The target is an archaeal ribosome maturation protein SDO1/SBDS C-terminal domain-containing protein.

Target sequence: MIPLSFEPIRIAFRIPAEAYGGAGKLLRKYMDKEEWLSNGDWACIIECPPGYASSLIGKVNGITNKAEIKEL

Starting nanobody, numbered sequentially along the chain: QVQLVESGGGLVQAGGSLRLSCAASRRTDTILETAWFRQAPGKEREFVAKIDLDSGSTTYGDSVKGRFTISRDKGKNTVYLQMDSLKPEDTAVYYCAANVFRNIGTGANDFLYWGQGTQVTVSS

This is the structural model for those sequences.
């Protein structure tokens, strides 16, 4: 039996500029850090409950197929 | 979270050397790139050097090329800045910065994690 984790998880996203409007709106309520990168991409780190992670990642992938996403 | 802690700053005479260290004191995030920036009073932060922690590839700012060397230990827990042939214009607060993405750039806005800084003062 594996205990359920209640600790927040951290996810890093690197999002192309054209997808910022949708991705930013979605992710802002979980935001820890964000920056506009020199190459024009938007990068952020979010902190969310573990049960939210797959839904948030799925929604970002629905907005763009060019995001780089890392669970930290 | 990651927390970056710089050490090794201090007062040194021109022509001297210092070695700065940047350690991740708490690690929940995988760091892929680490950089040094510096900020003199009244100036914007200036890029000094960057290292890719996996490949060891390095990039240097023009003002320090040939005099400063960035390196990492084998465990990638500590990054160093060896500063040789120091000049009074190298006087600044030196900041360690890091990113969880690779190949972003050398602007301060390309780095999401920052230390608190360590003072380096180079006297004439």
């Amino acid at each position: 039996m594996i205990p359920l984790s209640f600790e927040p998880i951290r996810i890093a996203f690197r999002i192309p500029a054209e997808a910022y409007g949708g991705a930013g709106k979605l992710l802002r309520k979980y935001m820890d850090k964000e920056e506009w990168l020199s190459n024009g991409d938007w990068a952020c780190i979010i902190e969310c409950p573990p049960g939210y992670a797959s839904s948030l990642i799925g929604k970002v992938n629905g907005i763009t197929n060019k995001a780089e996403i890392k669970e930290l | 979270q990651v927390q970056l802690v710089e050490s090794g700053g201090g007062l040194v005479q021109a022509g001297g050397s210092l070695r700065l260290s940047c350690a991740a004191s708490r690690r929940t995030d995988t760091i892929l790139e680490t950089a040094w920036f510096r900020q003199a009073p009244g100036k914007e932060r200036e890029f000094v050097a960057k290292i890719d922690l996996d490949s060891g590839s390095t990039t240097y700012g023009d003002s320090v090329k040939g005099r400063f060397t960035i390196s990492r230990d084998k465990g990638k827990n500590t990054v160093y800045l060896q500063m040789d042939s120091l000049k009074p214009e190298d006087t600044a607060v030196y900041y360690c910065a890091a990113n969880v993405f690779r190949n972003i750039g050398t602007g301060a806005n390309d780095f999401l994690y920052w230390g608190q800084g360590t003072q380096v003062t180079v006297s004439s």

The structures and binding outcomes described here are all computed predictions, not measurements.

In the event of T28→A in the binder, affinity for the target is predicted to stay about where it is. Neither residue at this CDR1 position keeps a contact with the target, which may explain the tolerance. Binder R27 picks up target L72, while binder F101 loses its packing against target K70. The starting design remains the incumbent, the best design so far.

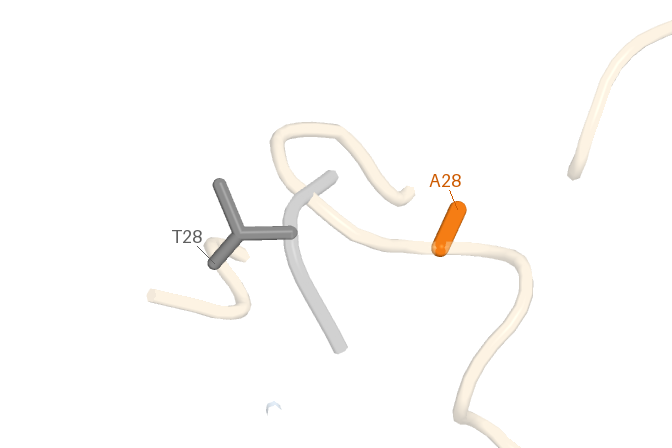
T28→A, with the old side chain in gray and the new in orange; target residues, blue in close-ups, are too distant to appear here. Each close-up shows one of several predicted models, with close polar atoms joined by dashes; a bond that most other predictions lack is treated as absent in the text.

The predicted binding outcome for L112→R, compared with the incumbent, is a large loss. This CDR3 leucine rests against target strand residues E35 and I45, and with arginine the binder cannot be placed reliably. Although E35 offers an opposite charge, the site seems to need compact, nonpolar packing.

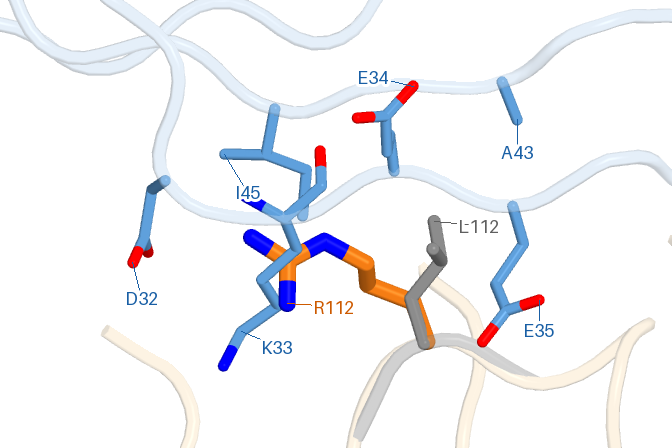
L112→R laid onto the incumbent's pose, near target K33, E34, E35 and I45.

The D110→P variant is expected to bind much more weakly than the incumbent. D110 in CDR3 sits against target loop residue S38, hydrogen-bonding to its backbone and side chain. The variant has no dependable pose. Proline lacks the carboxylate and restricts the backbone, and either change could be responsible.

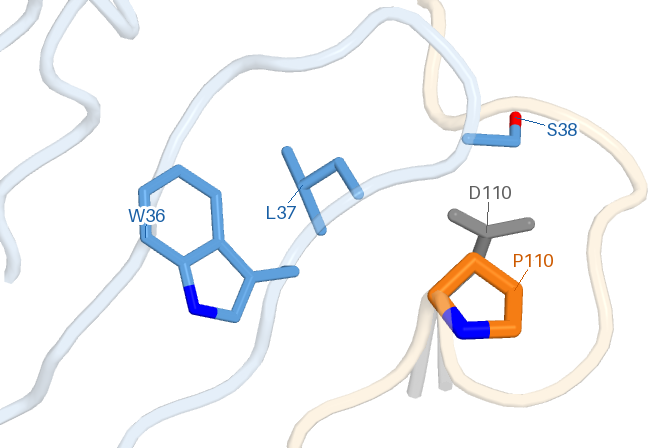
D110→P beside target W36, L37 and S38.

T30→I/F101→D is likely a major setback. T30 in CDR1 only grazes target K70 and L72, whereas F101 in CDR3 lies across target A12, F13, R14, E68 and K70. No convincing complex emerges. Trading that broad aromatic contact for a small charged group is a plausible cause, but the mutations are not separated.

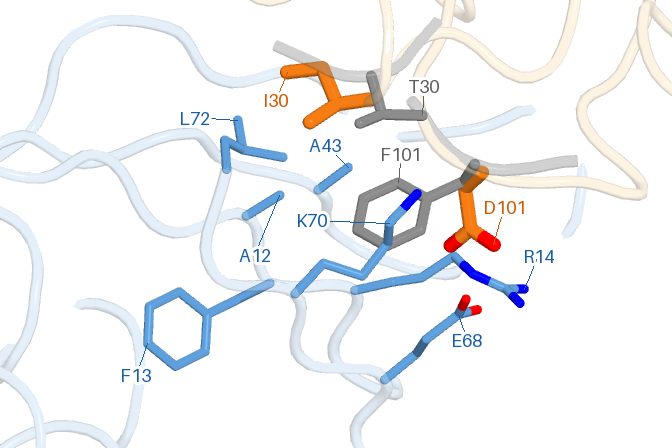
T30→I/F101→D laid onto the incumbent's pose, with target A12, F13, R14, E68, K70 and L72.

Binding to the target under N99→Q is predicted to improve. N99 in CDR3 has no lasting target contact, while glutamine just reaches target L37. The extra methylene may help fill the edge of the interface, though so light a touch hardly explains the gain. This variant becomes the incumbent.

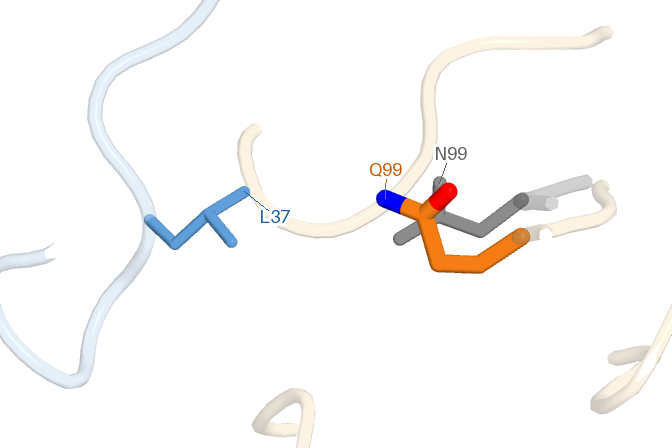
N99→Q beside target L37.

Expected consequence of L32→D/F101→K/L112→H: greatly weakened binding. In the incumbent, L32 in CDR1 brushes target K70, and F101 covers the target patch around F13. Binder L112 packs against target E35 and I45 and makes a backbone hydrogen bond to target K33. The variant has no reliable placement, perhaps because hydrophobic side chains give way to polar ones, though no single mutation can be blamed.

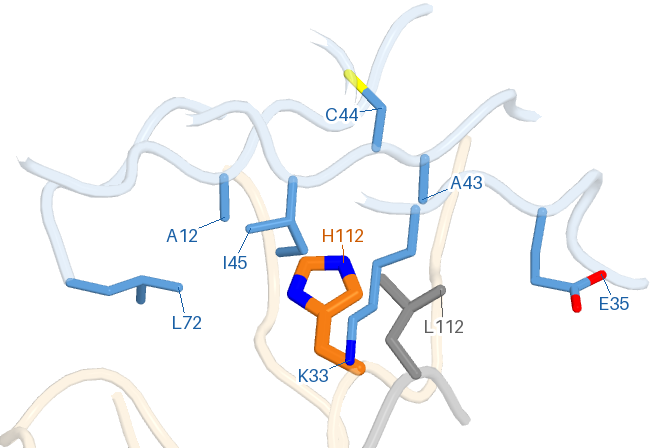
L112→H laid onto the incumbent's pose, near target K33, E35, A43 and I45.

With L32→M, affinity is expected to stay put. Methionine skims target K70 just as leucine does, and binder L112 adds packing against target K33. This peripheral position appears to accept a similar hydrophobic residue. The incumbent keeps L32.

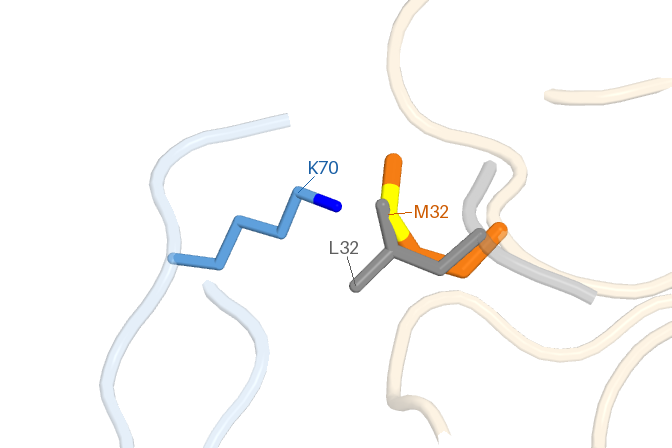
L32→M beside target K70.

Against the incumbent, the computed outcome for S57→D/R102→S is a gain. Position 57 in CDR2 has no persistent target contact before or after. In CDR3, R102 also has none, but S102 forms a backbone hydrogen bond with target R14, while binder Y113 loses packing against target L72. Removing a bulky positive residue near R14 may let the backbone approach, although a contribution from D57 cannot be excluded. Both mutations are carried forward.

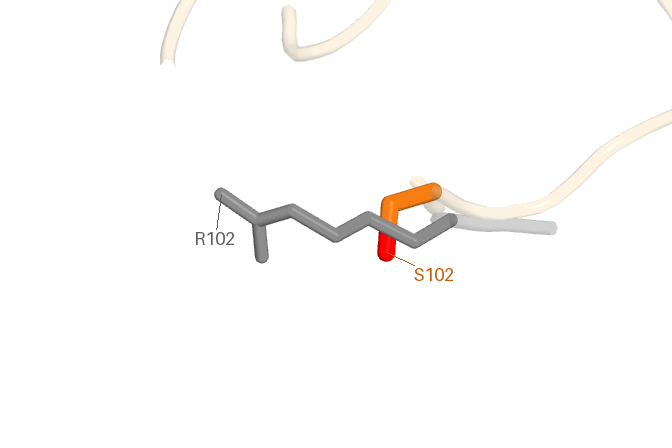
R102→S, with no target residue near enough to be drawn.

The T30→V/Q99→N/N109→S variant is predicted to show far weaker binding than the incumbent. Binder T30 by now has a backbone hydrogen bond to target K70 and lies against L72; valine keeps these and adds packing on K70. S109 in CDR3 retains the bond N109 makes to the backbone of target W36. What disappears is the light contact of position 99 with target L37 and the bond from binder S102 to target R14. Reversing the earlier gain at 99 may contribute, but its share is unknown.

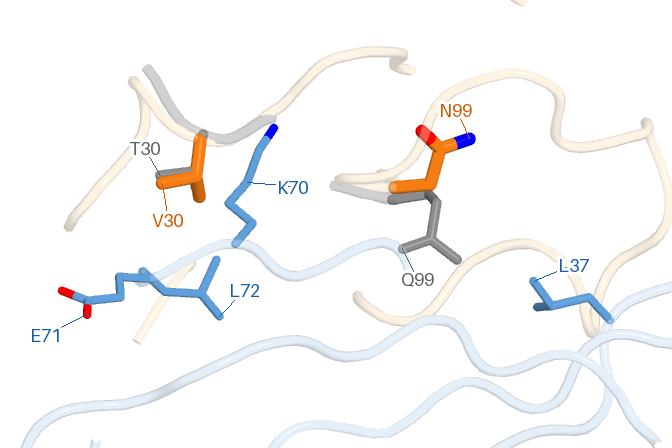
T30→V and Q99→N with target L37, K70, E71 and L72.

N103→D is likely a severe setback. Either residue at this CDR3 position makes only glancing contact with target R14, and binder L112 even gains a backbone hydrogen bond to target K33. The contacts do not explain the loss. No salt bridge appears, so placing an acid near an arginine does not ensure that they pair.

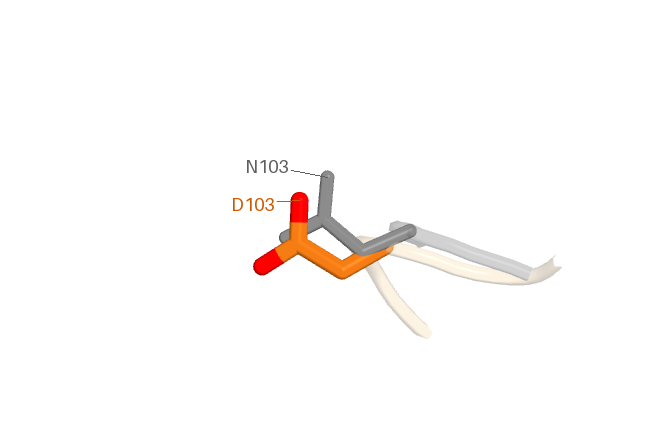
N103→D, with no target residue within drawing range.

Modelled binding under R27→Y/Q99→L/V100→A is badly impaired. In the incumbent, R27 in CDR1 leans on target L72 and hydrogen-bonds to its backbone, and Q99 grazes target L37. V100 in CDR3 also rests on target L72 and shares a backbone hydrogen bond with K70. The variant finds no trustworthy pose. A looser hold on the target's C-terminal end is one possible cause, and loss of the glutamine is another.

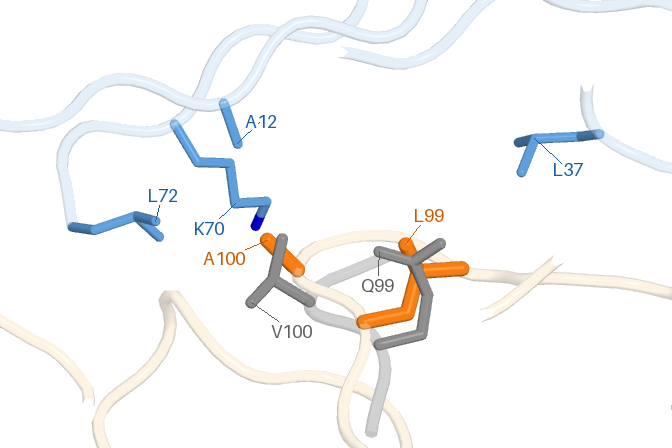
Q99→L and V100→A with target A12, L37, K70 and L72.

Consequence of D110→E: much weaker predicted binding. Glutamate keeps the hydrogen bond to the backbone of target S38 but loses the bond to its side chain, and packs against target L37 instead of S38. Since the charge is unchanged, the shorter reach of aspartate seems to be what suits this loop.

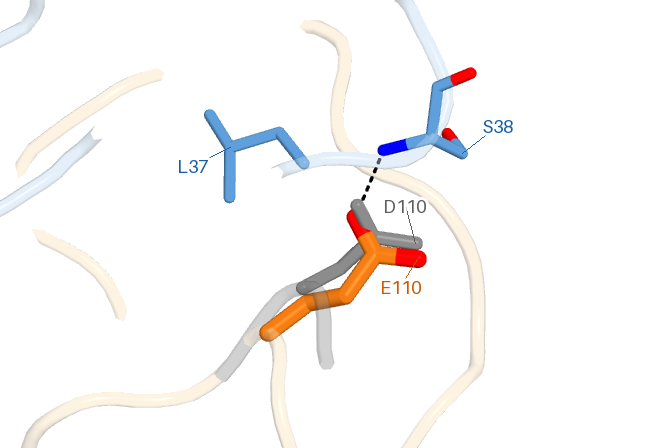
D110→E beside target L37 and S38.

In the event of S102→F/D110→A/F111→I, affinity is expected to fall sharply. Beforehand, these CDR3 residues respectively bond to target R14, bond to target S38 and lightly touch target E35. Afterwards the binder's position is uncertain. Alanine cannot make the side-chain bonds of aspartate, which fits the other losses at 110, but the accompanying mutations may also matter.

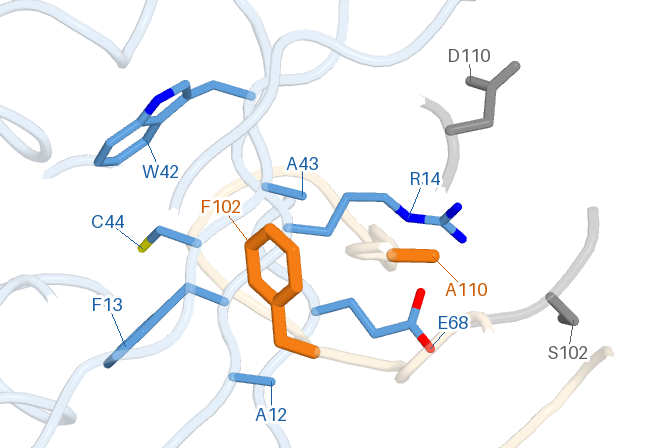
S102→F and D110→A laid onto the incumbent's pose, with target A12, F13, R14, W42 and E68.

The expected outcome for T28→A/N103→D, relative to the incumbent, is a large loss. Binder position 28 still has no stable contact, and 103 still only skims target R14, so the contacts offer no explanation. T28→A alone is about neutral in the starting design and N103→D alone is strongly unfavorable, which points to the aspartate.

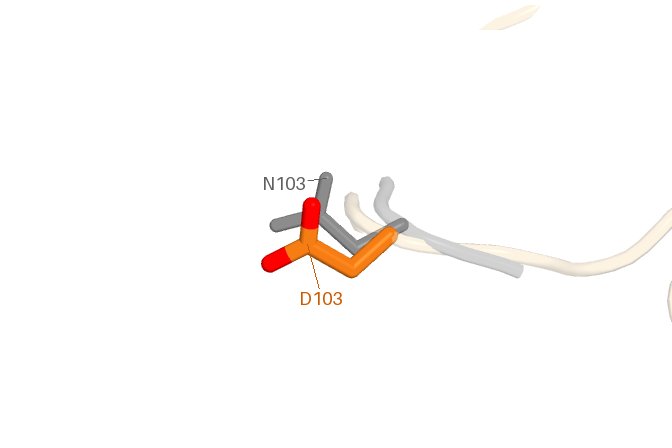
N103→D in the T28→A/N103→D variant, with no target residue close enough to show.

The F101→Y variant is predicted to bind far more weakly than the incumbent. Phenylalanine lies against target A12, F13, R14 and E68, whereas tyrosine yields no well-defined complex. The only addition is a hydroxyl, suggesting that the site lacks room for it or cannot satisfy a buried polar group. The latter also fits the losses in variants carrying aspartate or lysine here.

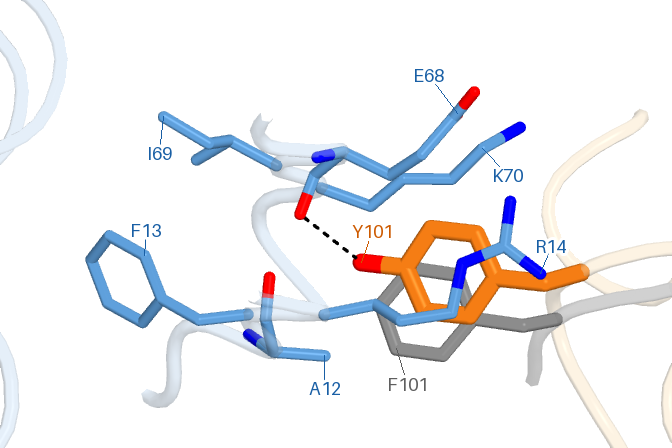
F101→Y among target A12, F13, R14, E68, I69 and K70.

T30→S/L32→M/E33→I, all in CDR1, is likely an improvement. S30 keeps the backbone hydrogen bond to target K70 but gives up threonine's packing on L72. M32 brushes target K70 as leucine does, and binder position 33 has no regular contact either way. Binder R27 and V100 also let go of target L72, so the contacts do not account for the gain. L32→M alone is about neutral in an earlier incumbent, which hints at S30, I33 or the combination. All three mutations are kept.

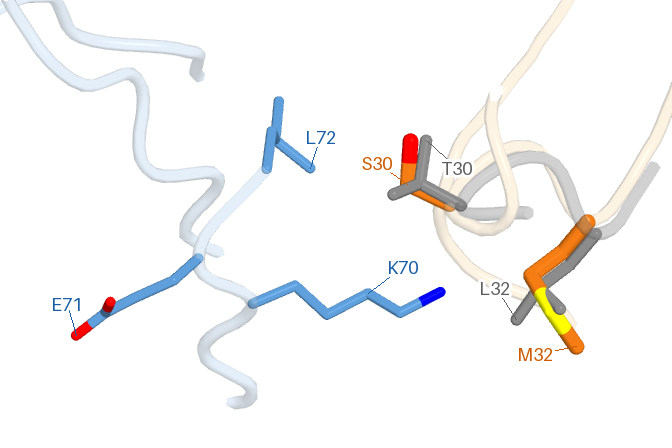
T30→S and L32→M with target K70, E71 and L72.

The best design overall carries T30→S/L32→M/E33→I/S57→D/N99→Q/R102→S. Its interface is modelled with confidence, and it is predicted to bind far better than the starting nanobody.

Final sequence: QVQLVESGGGLVQAGGSLRLSCAASRRTDSIMITAWFRQAPGKEREFVAKIDLDSGDTTYGDSVKGRFTISRDKGKNTVYLQMDSLKPEDTAVYYCAAQVFSNIGTGANDFLYWGQGTQVTVSS

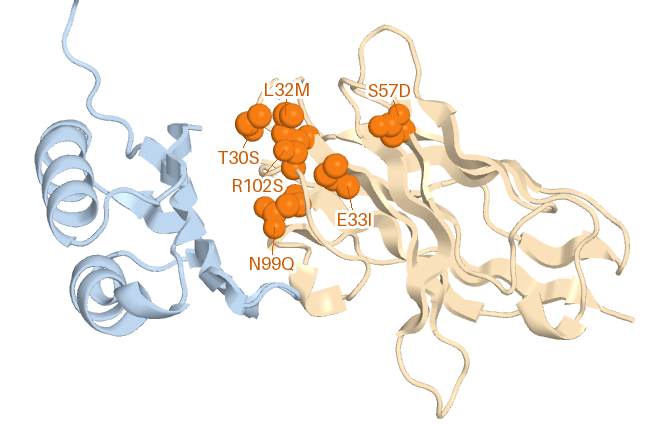
The whole final complex, with the target in pale blue, the binder in pale orange and side chains that differ from the start as orange spheres.

The predictions favor a binder that holds this target mainly through CDR3. They favor phenylalanine at 101 against target A12, F13, R14 and E68, leucine at 112 against target K33, E34, E35 and I45, and aspartate at 110 bonded to target S38. In support, binder Y113 packs against target K33 and I45, binder N109 bonds to the backbone of target W36, and framework Q1 engages target R10, though none of these is mutated on its own.

Backbone hydrogen bonds complete the interface, from binder S30 and V100 to target K70 and from binder S102 and N103 to target R14. Glutamine is preferred to asparagine at binder position 99. Small serines at 30 and 102 belong to favorable combinations, as do I33 and D57, without individual evidence of benefit. Contact with target L72 appears dispensable.

The predictions argue against a hydroxyl, and probably a charge, at binder position 101, and against arginine at 112, proline or the longer glutamate at 110, and aspartate at 103. At the main contact positions, close fit appears to count for more than chemical resemblance or a nearby opposite charge.